User: The target is a bacterial DsrE/DsrF/DsrH-like protein.

Target sequence: MKNSILIFTTLFSFICGTQQLQAQDFNTTKNNYLILSKNIQQLKPVLLTAQSLATEDGINYGDFYVIICGKTVKDIPNNTEFKTLLEEAKFLNIKVFVCGISLKKFNITPKQLPDSIVVTENGILYGFQLTKNGFLTLTI

Starting minibinder: SDPNLTPEERAALVERQLAAILKAIEEGGTESRLKLAIVNVVRDGASEAQLYDLAVKGLKVAKSDKKRRIVPALYEFGLGLVRAQ

All structures, and all verdicts on whether binding rises, falls or holds, are computed rather than measured.

The first trial makes Ser32Ala, Arg33Tyr and Lys35Arg in the binder. What happens?

Model: In the binder's second helix, Ser32 hydrogen-bonds to target Gln51, Arg33 forms a salt bridge with target Glu88, and Lys35 grazes target Thr55. The variant scores far below the start. It has no reliable placement, possibly because those polar contacts are removed.

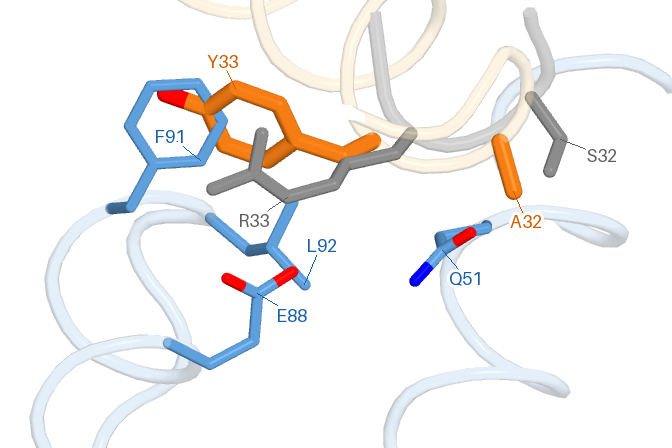
Arg33Tyr and Ser32Ala overlaid on the earlier pose, with old side chains gray, new ones orange, and target Gln51, Glu88 and Phe91 blue. These views use one predicted model apiece and draw its polar contacts as dashes; the text follows the consensus of the predictions, so the two can differ.

User: What about Ser32Gln with Ala37Lys?

Model: Ser32 bonds to target Gln51, and Ala37 rests against target Phe91. Predicted binding is much weaker, and the pose is uncertain. A long, charged lysine may fit poorly against that aromatic ring.

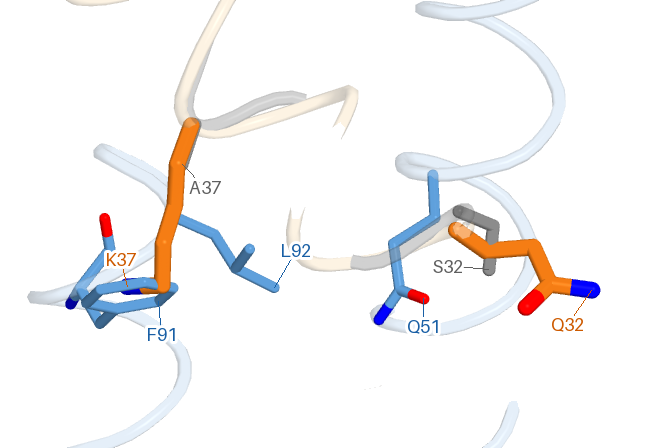
Ser32Gln and Ala37Lys overlaid on the earlier pose, near target Gln51 and Phe91.

User: And Ala37Leu, Val39Leu and Asn40Tyr?

Model: Ala37 meets target Phe91, Val39 meets target Tyr61, and Asn40 hydrogen-bonds to the target's Leu92 backbone. The predicted effect is strongly negative. No dependable complex emerges, perhaps because the larger side chains crowd this helix face.

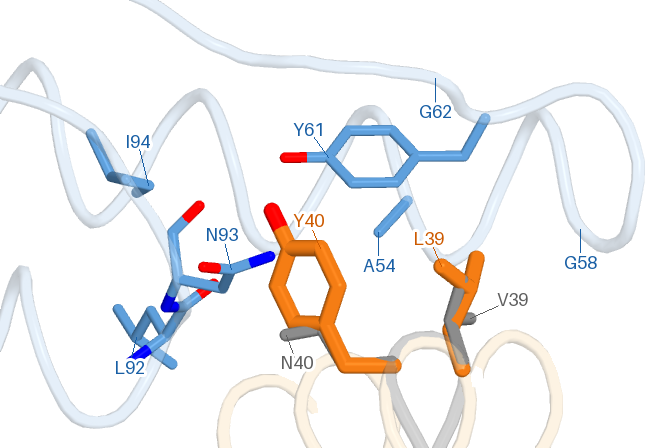
Asn40Tyr and Val39Leu overlaid on the earlier pose, near target Tyr61 and Leu92.

User: How do Leu36His and Lys67Ser fare?

Model: Leu36 nestles among target Ala50, Gln51, Ala54, Tyr61 and Leu92, while Lys67 has no lasting target contact. The pair is predicted to improve binding and gives the new working design. His36 keeps those neighbours, reaches target Ile94, and hydrogen-bonds to target Tyr61 and the Leu92 backbone. Elsewhere, binder Val39, Phe77 and Ala84 gain contacts with target Ala54, Thr55 and Ile59 respectively, while binder Gln85 leaves Ile59. A ring that both fills space and bonds plausibly helps, though neither substitution is tested alone.

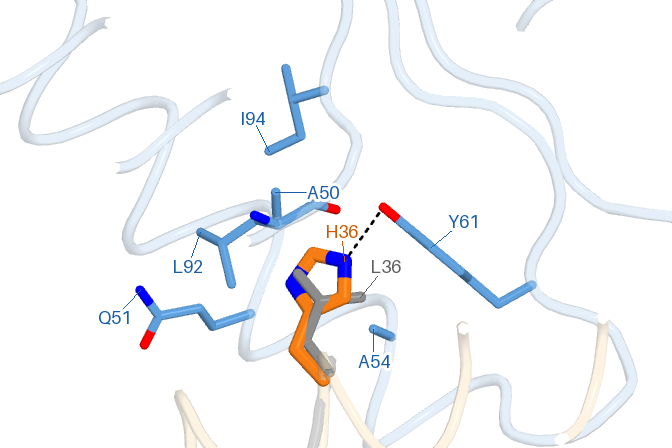
Leu36His among target Ala50, Gln51, Ala54, Tyr61, Leu92 and Ile94.

User: What do Ala24Lys, Thr30Ile and Ala37Val do?

Model: Both alanines lie against target Phe91, and Thr30 brushes target Gln51. This trial scores far below the working design. Its placement is unreliable; the ring may need the room that alanines leave.

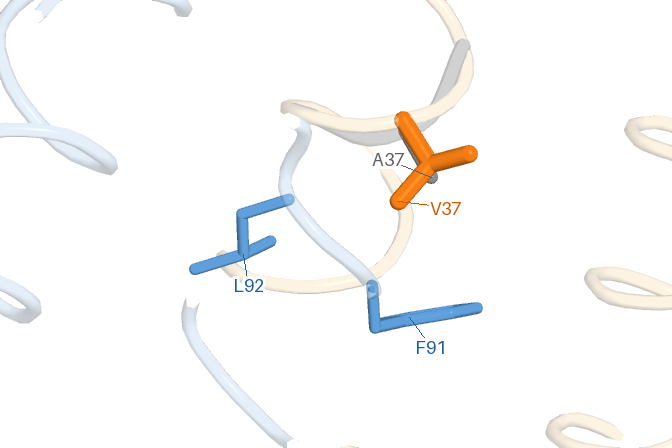
Ala37Val beside target Phe91 and Leu92.

User: And Asn40Ser with Arg43Glu?

Model: Both original residues hydrogen-bond to the target's backbone, Asn40 at Leu92 and Arg43 at Tyr61 and Gly62. The substitutions are predicted to impair binding severely. The pose is unresolved, but serine may be too short to reach, and glutamate cannot donate hydrogen bonds as arginine does.

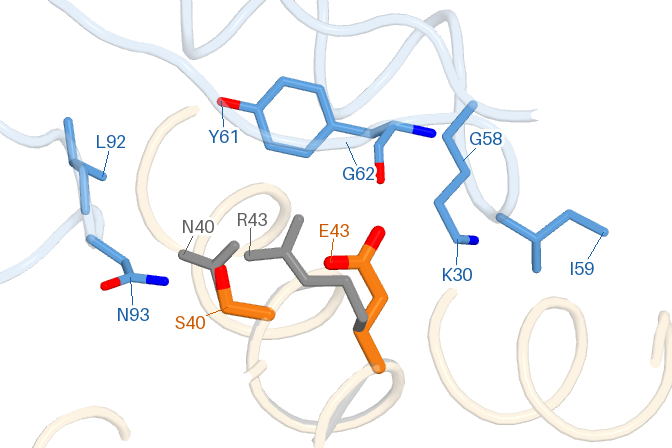
Arg43Glu and Asn40Ser overlaid on the earlier pose, near target Tyr61, Gly62 and Leu92.

User: What follows from Thr30Leu, His36Lys and Asn40Phe?

Model: Thr30 skims target Gln51, His36 bonds to target Tyr61, and both His36 and Asn40 bond to the target's Leu92 backbone. Predicted binding is far weaker, without a trustworthy arrangement. Lysine probably cannot mimic the compact ring, and phenylalanine lacks asparagine's bonding amide.

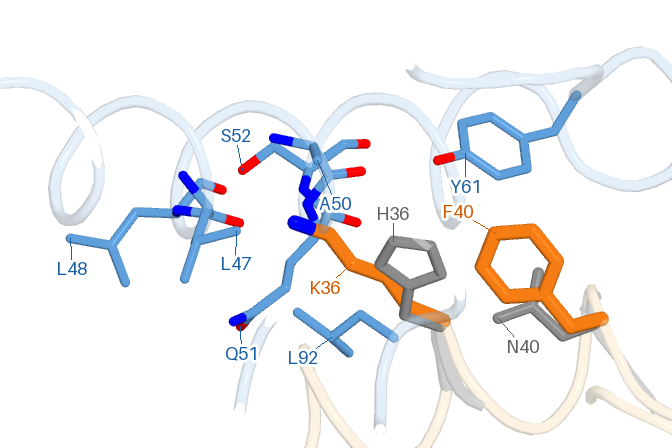
His36Lys and Asn40Phe overlaid on the earlier pose, near target Gln51, Tyr61 and Leu92.

User: How about Ala20Val and Phe77Tyr?

Model: Ala20, in the first helix, touches target Phe91; Phe77, in the fourth, touches target Thr55. The result scores far below the working design. Both contacts persist, Tyr77 adds a hydrogen bond to the Thr55 backbone, and binder Val39 shifts from target Ala54 to Gly58. These contacts do not explain the drop.

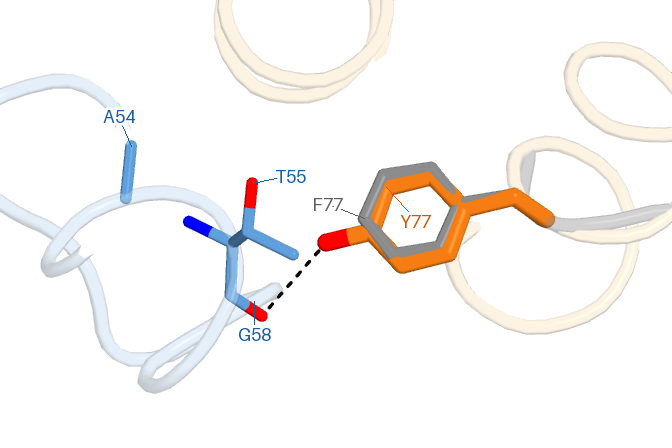
Phe77Tyr near target Ala54, Thr55 and Gly58, with the old binder overlaid on the new pose.

User: And Ile21Met with Asn40Ile?

Model: Ile21 only just reaches target Phe91, while Asn40 bonds to the target's Leu92 backbone. There is a large negative predicted effect. Met21 remains marginal, and Ile40 lies against target Tyr61 and Asn93 without that bond. Binder His36 also loses its bond to Leu92 and its contact with target Ile94, suggesting that binder positions 36 and 40 work together.

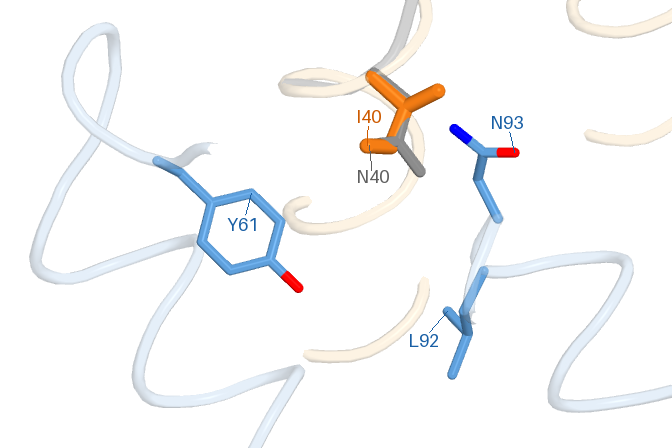
Asn40Ile beside target Tyr61, Leu92 and Asn93.

User: What happens with Arg68Lys, Pro72Ala and Ala73Gly?

Model: These fourth-helix residues make no sustained contact with the target. The variant scores above the working design and replaces it. The new residues make none either, and binder Val39 loses touch with target Ala54, so contacts do not account for the gain. Removing a proline might steady the helix.

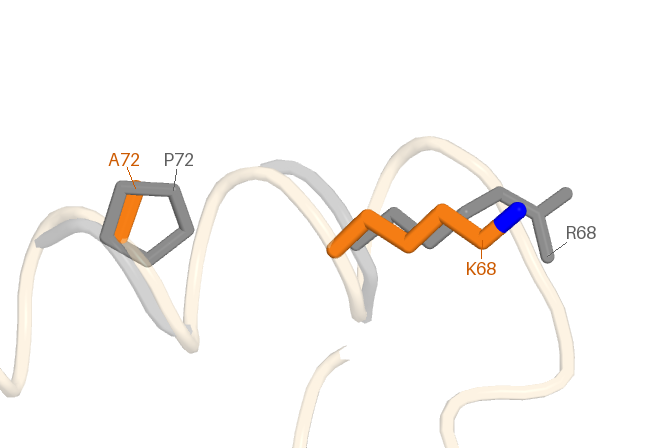
Arg68Lys and Pro72Ala, with no target residue close enough to draw.

User: What about Ala24Met and Val39Tyr?

Model: Ala24 adjoins target Phe91, and Val39 adjoins target Tyr61. Predicted binding is much weaker. The binder finds no convincing position, perhaps because both replacements are too bulky beside those rings.

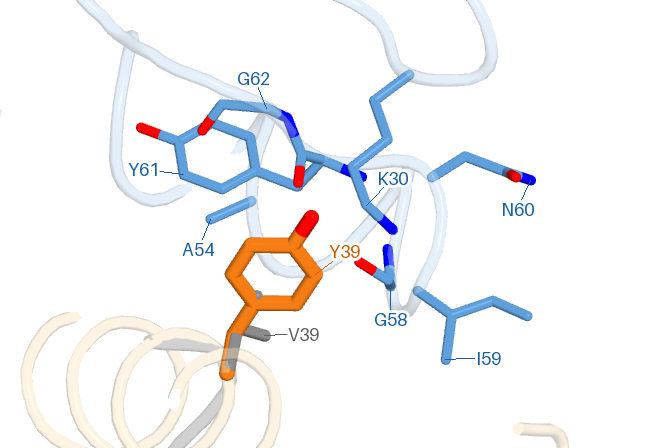
Val39Tyr overlaid on the earlier pose, near target Ala54, Gly58 and Tyr61.

User: And Arg33Tyr with Val39Leu?

Model: Arg33 contacts target Gln51, Glu88 and Phe91, while Val39 meets target Tyr61. This pair is predicted to impair binding greatly. The binder sits differently, with Tyr33 against target Ala54, Gly58, Ile59 and Tyr61, and Leu39 against target Leu92. The original arrangement apparently accommodates the pair poorly.

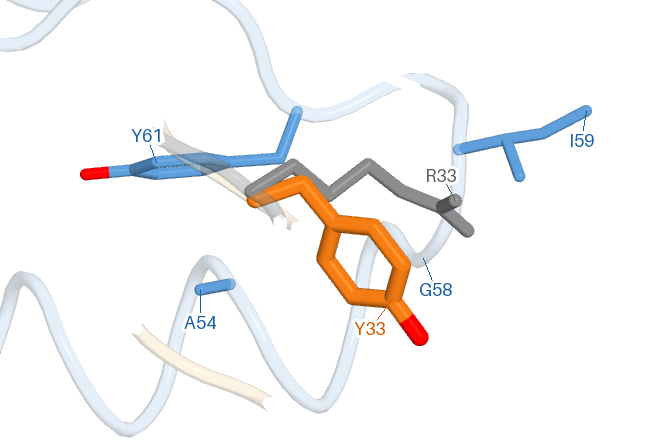
Arg33Tyr near target Ala54, Ile59 and Tyr61, with the old binder overlaid on the new pose.

User: How do Ala24Leu and Arg43Ala fare?

Model: Ala24 touches target Phe91. Arg43 now bonds to the target's Gly62 backbone and forms a salt bridge with its Asp63. The trial scores below the working design. Leu24 still meets Phe91, Ala43 merely grazes target Lys30, and binder His36 loses its bond to target Leu92. Either leucine's bulk or the missing arginine could be responsible.

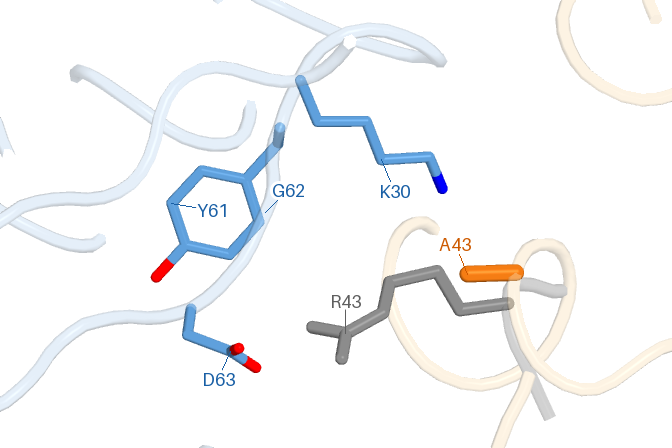
Arg43Ala near target Lys30, Gly62 and Asp63.

User: What about Arg33Lys with Arg43Ala?

Model: Arg33 has a backbone hydrogen bond with target Gln51, leans on target Phe91 and pairs with target Glu88; Arg43 engages target Gly62 and Asp63. Predicted binding is stronger, and this becomes the working design. Lys33 retains the Gln51 and Phe91 contacts, and Ala43 brushes target Lys30. Both salt bridges disappear, so neither seems essential. The previous loss may therefore reflect Ala24Leu, although Lys33 could instead be offsetting a cost of Ala43.

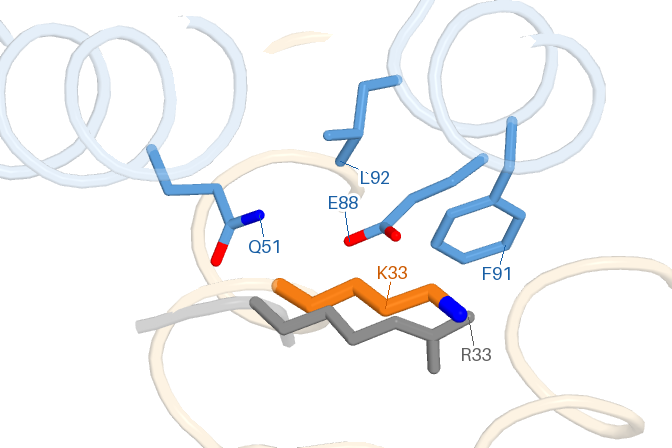
Arg33Lys beside target Gln51, Glu88 and Phe91.

User: And Ser1Gln with Lys33Phe?

Model: Ser1 lightly touches target Lys95, and Lys33 meets target Gln51 and Phe91. The predicted effect is sharply negative, leaving the pose in doubt. Together with the tyrosine trials, this hints that binder position 33 suits a flexible, positive side chain better than a ring.

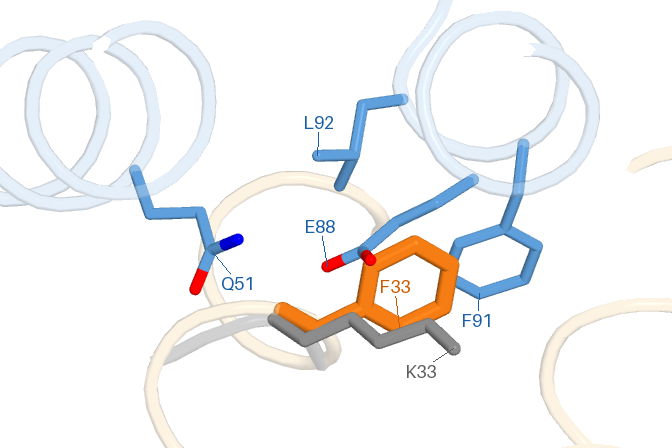
Lys33Phe overlaid on the earlier pose, near target Gln51, Glu88 and Phe91.

User: What do Ser32Asn and Asn40Tyr do?

Model: Ser32 bonds to target Gln51, and Asn40 to the target's Leu92 backbone. The variant scores far below the working design. It cannot be placed reliably, possibly because larger side chains disrupt both close hydrogen bonds.

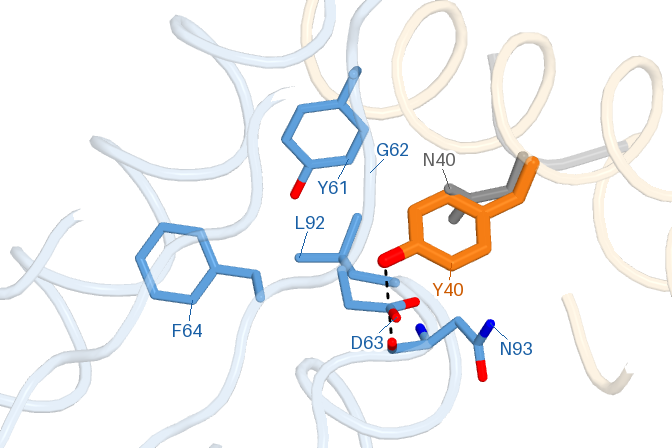
Asn40Tyr near target Tyr61, Leu92 and Asn93.

User: Which design is best overall, and what does this target want?

Model: The best carries Arg33Lys, Leu36His, Arg43Ala, Lys67Ser, Arg68Lys, Pro72Ala and Ala73Gly. It scores far above the start, with a confidently predicted interface.

Final sequence: SDPNLTPEERAALVERQLAAILKAIEEGGTESKLKHAIVNVVADGASEAQLYDLAVKGLKVAKSDKSKRIVAGLYEFGLGLVRAQ

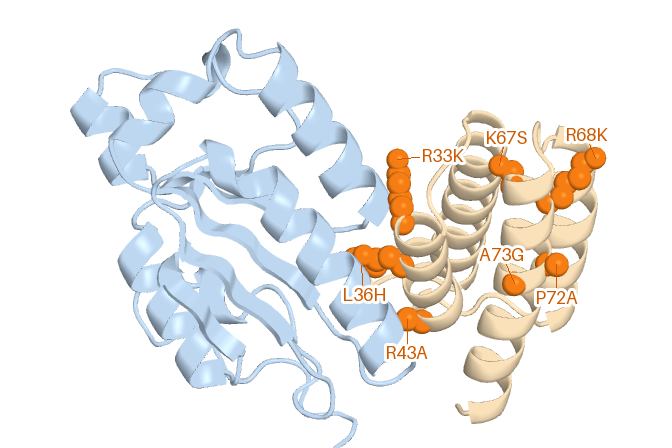
The final complex, with the target pale blue, the binder pale orange and substituted side chains as orange spheres.

The predictions favor an interface built around the binder's second helix. Histidine at 36 fits among target Ala50, Gln51, Ala54 and Ile94 while bonding to target Tyr61 and the Leu92 backbone. Binder Ser32 and Asn40 add compact polar partners for target Gln51 and Leu92. Target Phe91 is best surrounded by binder alanines at 20, 24 and 37 and a flexible lysine at 33. Nonpolar binder residues complete the surface: Val39 against target Ala54 and Tyr61, Phe77 against target Thr55, and Leu81 and Ala84 against target Ile59.

The predictions disfavor enlarging those three alanines or Val39, placing an aromatic ring at 33, or replacing Ser32 or Asn40. Because every trial combines substitutions, these preferences for individual positions remain inferences.